The target was a pyridoxamine 5'-phosphate oxidase family protein from Eubacteriales Family XIII. Incertae Sedis.

Target sequence: MKEIINFLEQNKFGNLATSADGQPYVRPFEYGFKTDDGVFFYTSDDKAVYSQLQSNPKASFCATDENLTYVQLTGDVKFTDDKKYKDMMIQNSRNASKIYQSADNPQFKVFYMPHGHAMMHKHEGGYVCDENF

Starting antibody Fv, numbered sequentially along each chain: VH: EVQLQESGPSLVKPSQTLSLTCSVTGDPKKFYLSSWIRKFPGNKLEYMGYIFSKGTTNYHPSLKSRISITRDTSKNQYYLQLNSVTTEDTATYYCASEAEGVWGAGTTVTVSS VL: DIVLTQSPATLSVTPGDSVSLSCRASQSIKFRLHWYQQKSHESPRLLIKYADELESGIPSRFSGSGSGTDFTLSINSVETEDFGMYFCQQTFSSPYTFGGGTKLEIK

Folding the sequences together gives this model.
């Protein structure tokens, strides 16, 4: 798990997959941070991804580096209004800071995977790491 | 471009309420945040608090018992109310939008008998 | 509260000199540090946001660097209009705070 999180800290931008009514959706997305409580992301309550996760709280996130190494996270998601995590997101993301300005922004929403499945694949050498968290 | 202008009294008596208005013109960003900052004699700056256009506020803890920041979005105006002023509240008061990097010209308020 | 300590308190220079102004935070504020200039009888003017991002319309002789606790504002070849007060501000956690300022003055 340590190697996977280090990869995500160095490769924060990827794609988040969701589904609603059997239809898959995907868009560029930013990995936030990890705590003992799970892996954290952010969105706005006026975006399609928010509605999709409200109706089906399952997601997968994938980030890839320049060497075609990638990490995939898959799991159920939960939203939180806890100011602690909203503050942490503003503190850890320049993009969240610029868009929302502070954790007090009412449209700023934080969600996380409390548990799930993490996989890492290195293109060269065929290395695969596969863990539950 | 966003432009900000403060208005209100320049002299207020101790124990009274200081009321200031910030008028905003132009096209602010989607998540507009209005701040009040004051500069004391001696060049010390204090961030007093802010309000989002949707009404959420944040106040400096030392002022929380006597500060109110409000808005009227139909007029693009933001208001500062500071109750029970003392001579220590003598300062130049600014409204600002940190997202746009813009401050008003400031208004000097003296608290004196 | 997060304390921002600016040094030096006063910096006397000749136009054309290059200078660096320091801002130190009492704890990590990561990248949420901003630099302002204030001249006499004027409102503060944002120069640098988020430690190192030059604000639109600010001359390229200004630059910012640092992260965590140690931050620097650099002015390459000071011009006569640059004299005045310089303040750093953190927006990492509430209450937001300012440094005490550095006065840049003509030698």

All structures and binding outcomes here were computed, not measured.

The first candidate combined heavy-chain F31L, Y50I and F52R, and computed binding went down sharply. In the starting heavy chain, F31 had rested against target I99, Y100, N105 and Q107, Y50 had hydrogen-bonded to target S102 and D104, and F52 had covered target Q101, S102, D104 and N105. The edited antibody could not be placed reliably. Losing the aromatic rings and the tyrosine hydroxyl probably undermined its hold on this loop.

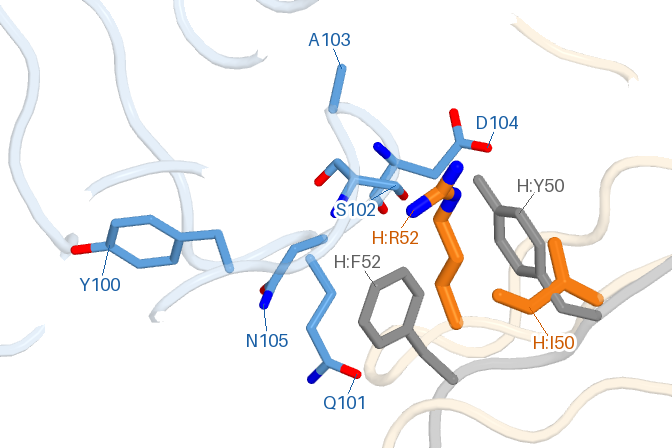
Heavy-chain F52R and Y50I, overlaid on the earlier pose near target Q101, S102, D104 and N105, with old side chains gray, new ones orange and target residues blue. These views use one predicted model apiece and draw its polar contacts as dashes; the discussion ignores those that don't recur across predictions.

With heavy-chain F31P and Y50Q plus light-chain E53Y, the next candidate was predicted to bind far worse than the start. Besides removing heavy-chain rings, it took away the light-chain glutamate's salt bridges to target R94 and K98, which a neutral tyrosine cannot replace. Proline may also have distorted its loop, but no trustworthy pose emerged to show this.

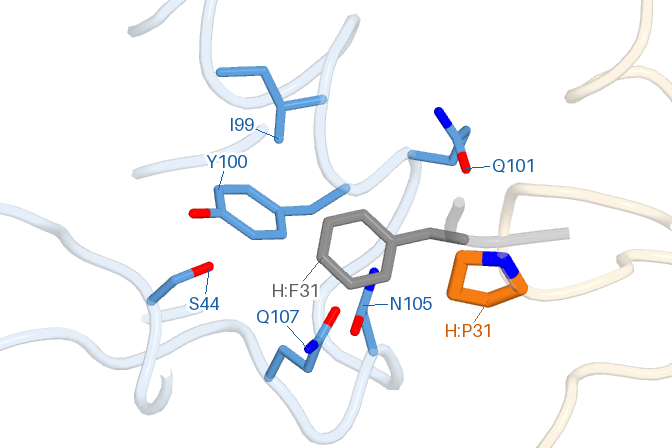
Heavy-chain F31P beside target I99, Y100, N105 and Q107.

Heavy-chain F31R and L33V, together with light-chain Y50K, gave a candidate far inferior by the score. Heavy-chain L33 had touched target Q101, while light-chain Y50 had lain against target S97 and K98 and made a backbone hydrogen bond to R94. The new arrangement was uncertain, though a lysine so near the target's positive R94 and K98 could have been repelled.

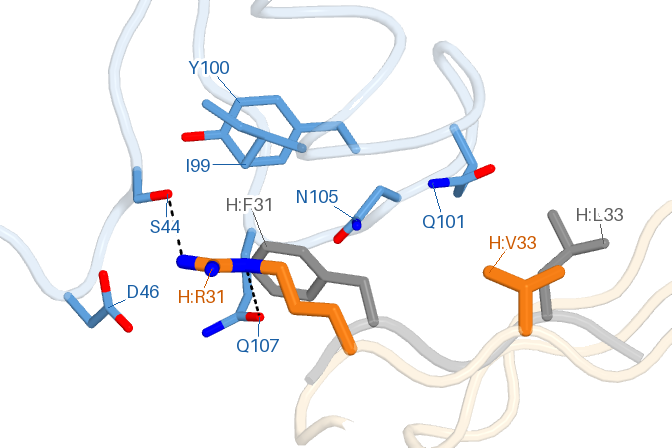
Heavy-chain F31R and L33V with target I99, Y100, Q101 and Q107.

Light-chain D52W, S93G and Y96L were expected to make a much weaker binder. Light-chain S93 had no lasting target contact and Y96 only grazed target Q101 and S102, but D52 had formed a salt bridge with target R94. Trading that charge for a bulky ring was the natural suspect, although the edits were not separated and the complex was not modelled with confidence.

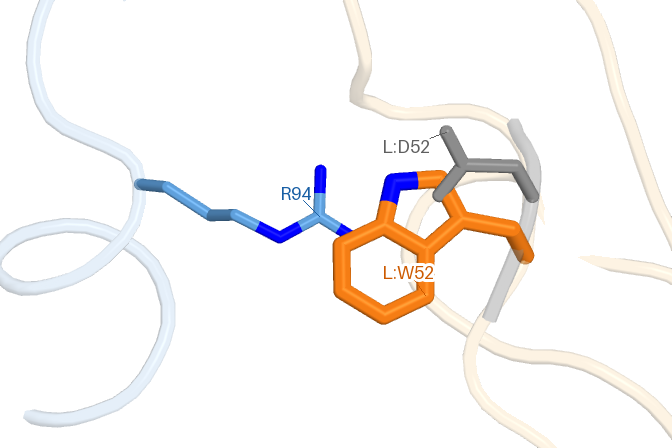
Light-chain D52W next to target R94.

A candidate carrying heavy-chain L33M with light-chain R32A and A51V was predicted to bind better, and it became the running best. The methionine kept leucine's contact with target Q101, and light-chain position 51 had no steady contact before or after. Light-chain R32 had touched target I90 and hydrogen-bonded to S97 and the Q101 backbone, all of which alanine gave up.

Nearby, light-chain Y50 gained a hydrogen bond to target S97, while light-chain F31 lost its contact with that serine. Removing the long arginine may have let the tyrosine settle against the helix, but no single edit could be credited. All three were carried forward.

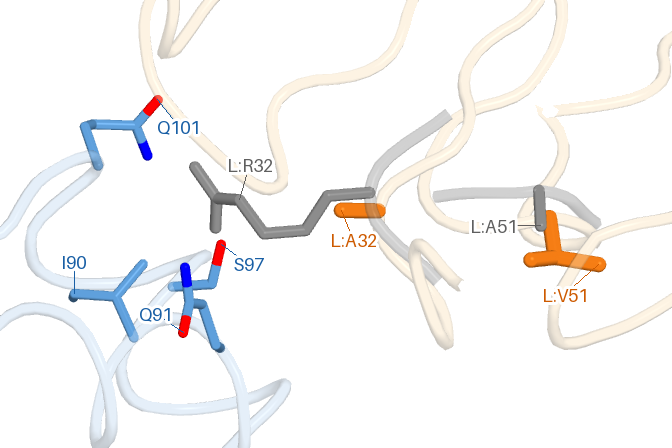
Light-chain R32A and A51V with target I90, Q91, S97 and Q101.

Heavy-chain Y50R, made alone, sent computed binding steeply down. The tyrosine, in CDR-H2, had both pressed against and hydrogen-bonded to target S102 and D104. Arginine might seem a good partner for an aspartate, yet it left no dependable pose. The site apparently suited a rigid ring with a well-placed hydroxyl better than a flexible positive charge.

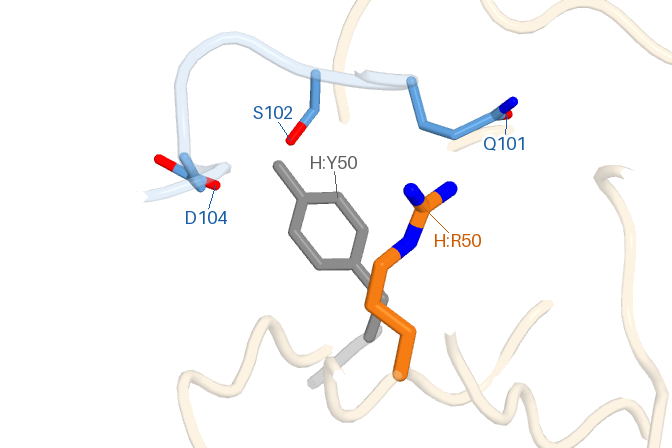
Heavy-chain Y50R near target Q101, S102 and D104.

Next came light-chain K30V, Y50R and S93T, a candidate far inferior to the running best by the score. Light-chain K30 had hydrogen-bonded to target N92, and light-chain S93 had only brushed Q91. Light-chain Y50 had by now fitted against target R94, S97 and K98, bonding to both the side chain and backbone of S97. The new contacts could not be established, but arginine plausibly spoiled that fit and added charge to an already positive patch.

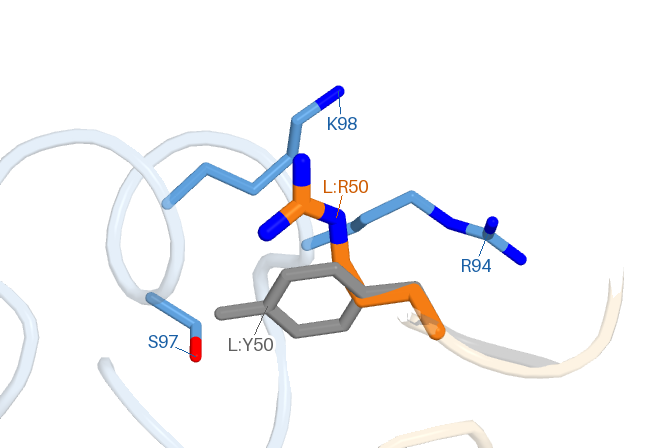
Light-chain Y50R, superimposed on the earlier pose, with target R94, S97 and K98.

Combining heavy-chain M33S with light-chain K30E and F31L produced a candidate predicted to bind much worse. The methionine had contacted target Q101, the lysine had bonded to target N92, and the phenylalanine had spread across target Q91 through R94. Serine and leucine offer less surface than the residues they replaced, and glutamate reverses a charge. Without a reliable model of the complex, any of these could have been responsible.

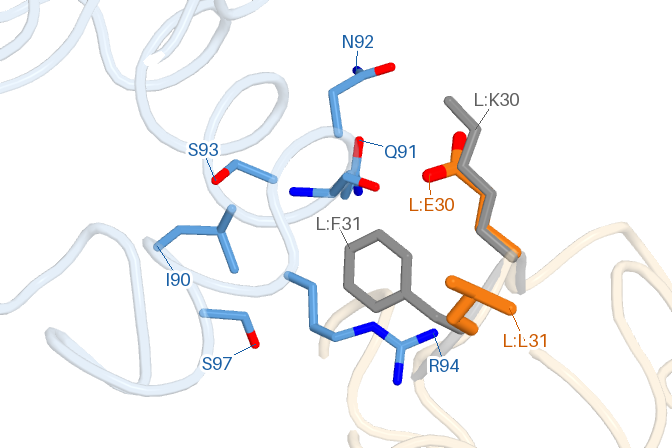
Light-chain F31L and K30E, laid over the earlier pose, along target I90 through R94.

Computed binding also fell a long way with heavy-chain F52Y and light-chain K30E and F92L. Heavy-chain F52 had sat against target S102, D104 and N105, and light-chain F92 had met target Q91 through packing and a backbone hydrogen bond. The candidate found no convincing placement. Because it repeated the charge reversal beside target N92 and also lost a light-chain ring, it said little about the added hydroxyl itself.

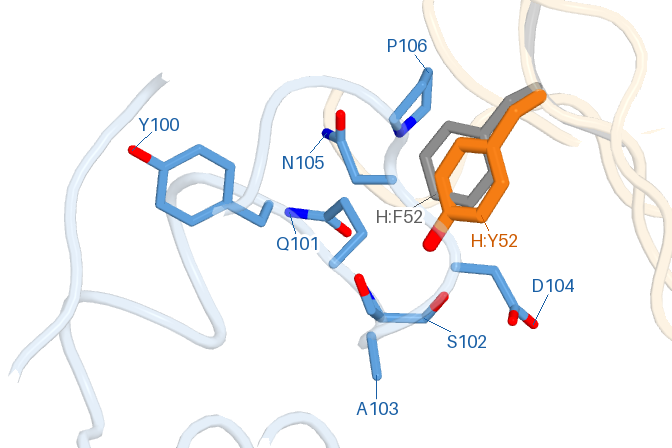
Heavy-chain F52Y, overlaid on the earlier pose, near target S102, D104, N105 and P106.

Heavy-chain Y32R, T56V and A99R yielded what was expected to be a stronger binder, and all three edits entered the running best. In CDR-H3, A99 had scarcely reached target Q101, whereas the longer arginine lay against it. Valine preserved threonine's contact with target D104. Heavy-chain Y32 had skimmed target I99, Q101 and N105, and its replacement made no steady contact. The extra reach at position 99 was a plausible source of the gain, though it was never tested alone.

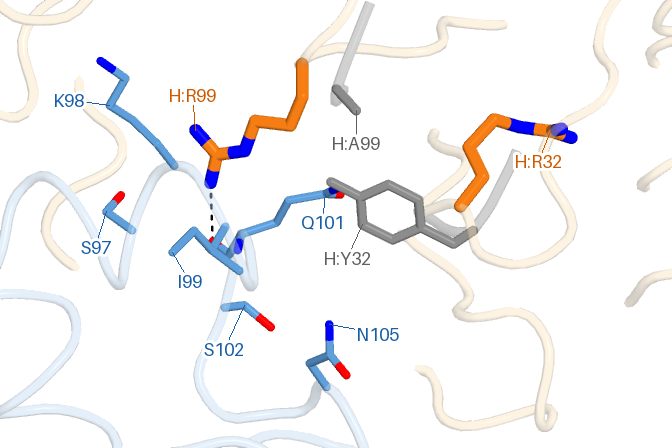
Heavy-chain A99R and Y32R with target I99, Q101, S102 and N105.

The candidate with heavy-chain Y50R and light-chain E53R and Y96F was predicted to bind far worse than this new running best. Its pose was unresolved. The heavy-chain edit, which removed the tyrosine bonded to target S102 and D104, had already been costly by itself. Light-chain E53R probably compounded this by turning attraction to target R94 and K98 into repulsion, while light-chain Y96 had only marginal contacts to lose.

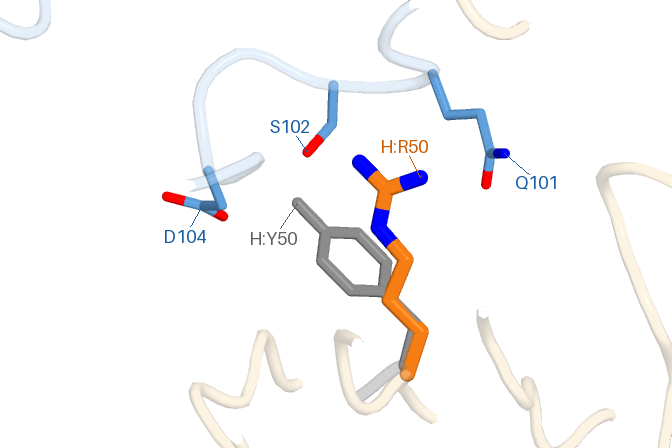
Heavy-chain Y50R, placed on the earlier pose, beside target Q101, S102 and D104.

After heavy-chain F52G, V56R and R99Y, computed binding dropped heavily. The phenylalanine had covered target S102, D104, N105 and P106, with the valine against D104 and the arginine against Q101. Glycine has no side chain to fill the ring's space, which likely left the target loop poorly supported. A new positive charge near target D104 did not rescue the combination, and no clear binding mode emerged.

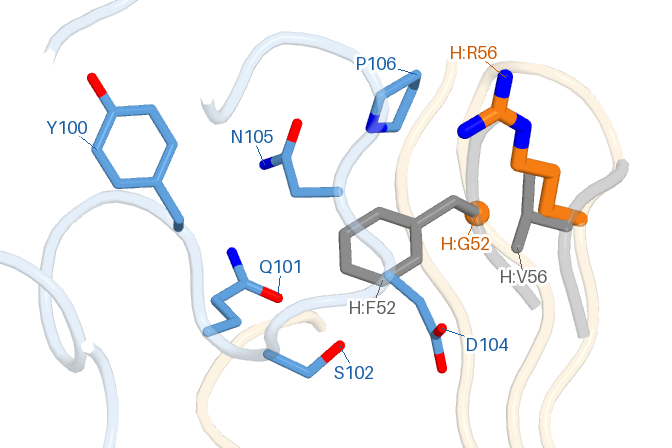
Heavy-chain F52G and V56R, superimposed on the earlier pose, with target S102, D104, N105 and P106.

Heavy-chain F31L and F52S with light-chain F92L made a candidate that was greatly inferior by the score. Each edit removed a phenylalanine from the interface: heavy-chain F31 from its position by then against target P106 and Q107, heavy-chain F52 from the loop around D104, and light-chain F92 from Q91. The replacements could not be located with confidence, but a loss of broad, flat contact surface was a reasonable explanation.

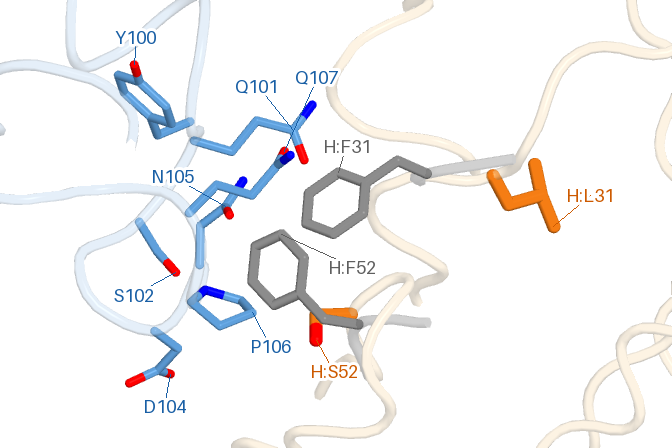
Heavy-chain F52S and F31L near target D104, N105, P106 and Q107.

The single edit heavy-chain S34W raised computed binding and was kept in the running best. Neither serine nor tryptophan at this CDR-H1 position made a steady contact with the target, so direct contacts did not explain the gain. The large ring may have filled space within the antibody and steadied the neighboring binding loops.

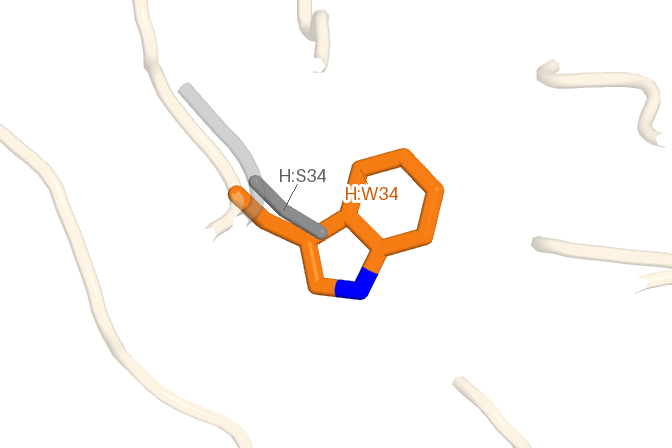
Heavy-chain S34W, with no target residue close enough to be drawn.

A much weaker binder was expected from heavy-chain R99N with light-chain F31V and E53D. In the running best, heavy-chain R99 had both touched target Q101 and hydrogen-bonded to its backbone. Light-chain F31 had spanned target Q91 through R94, and light-chain E53 had paired with R94 and K98. Every replacement was shorter, so lost reach may have mattered even where the charge was preserved, although the pose was too uncertain to confirm it.

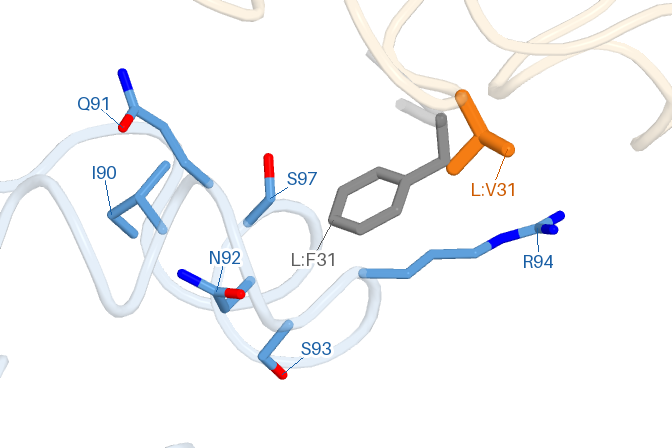
Light-chain F31V alongside target Q91, N92, S93 and R94.

Heavy-chain Y50K and K54L plus light-chain F92Y gave a candidate predicted to bind far worse. Heavy-chain K54 had leaned on target P106 and light-chain F92 on target Q91, and no reliable pose showed how their replacements fared. The likeliest cause was again the loss of heavy-chain Y50 from target S102 and D104, since candidates with isoleucine, glutamine or arginine there had all fallen too.

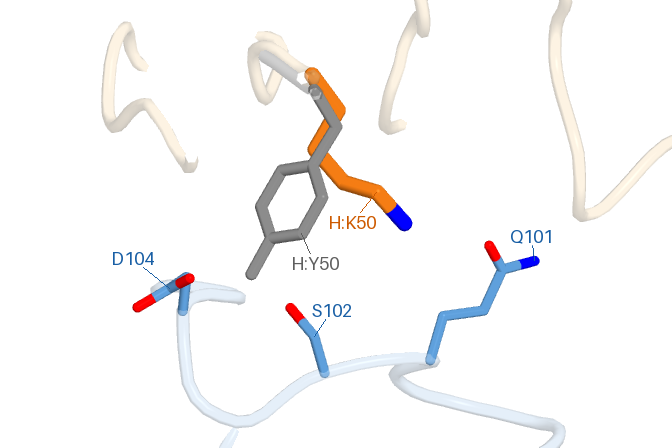
Heavy-chain Y50K facing target Q101, S102 and D104.

The best design overall carried heavy-chain Y32R, L33M, S34W, T56V and A99R with light-chain R32A and A51V. It was predicted to bind far better than the start, and its interface was modelled with confidence.

Final design: VH: EVQLQESGPSLVKPSQTLSLTCSVTGDPKKFRMWSWIRKFPGNKLEYMGYIFSKGVTNYHPSLKSRISITRDTSKNQYYLQLNSVTTEDTATYYCASEREGVWGAGTTVTVSS VL: DIVLTQSPATLSVTPGDSVSLSCRASQSIKFALHWYQQKSHESPRLLIKYVDELESGIPSRFSGSGSGTDFTLSINSVETEDFGMYFCQQTFSSPYTFGGGTKLEIK

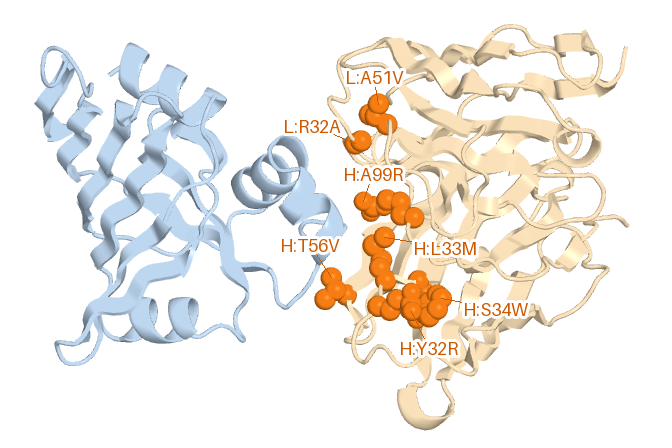
The whole final complex, with the target pale blue, the binder pale orange and side chains that differ from the start as orange spheres.

For the target loop from Q101 to P106, the predictions favored aromatic residues in CDR-H2: heavy-chain Y50 to hydrogen-bond with S102 and D104, and heavy-chain F52 to lie along the loop, flanked by K54 and V56. Target Q101 was met by long side chains, heavy-chain M33 and R99. Away from direct contact, tryptophan was favored over serine at heavy-chain position 34.

For the largely helical target stretch from Q91 to K98, the predictions favored rings at light-chain F31, Y50 and F92, a hydrogen-bonding light-chain K30 beside target N92, and acidic light-chain D52 and E53 opposite the positive patch of R94 and K98. Not every contact was needed, as the loss of light-chain R32 showed. The changes to avoid were replacing the interface rings with smaller or positively charged residues and removing or reversing those acidic charges. That evidence was firmest for heavy-chain Y50, which was edited alone, while the other warnings rested on edits made in combination.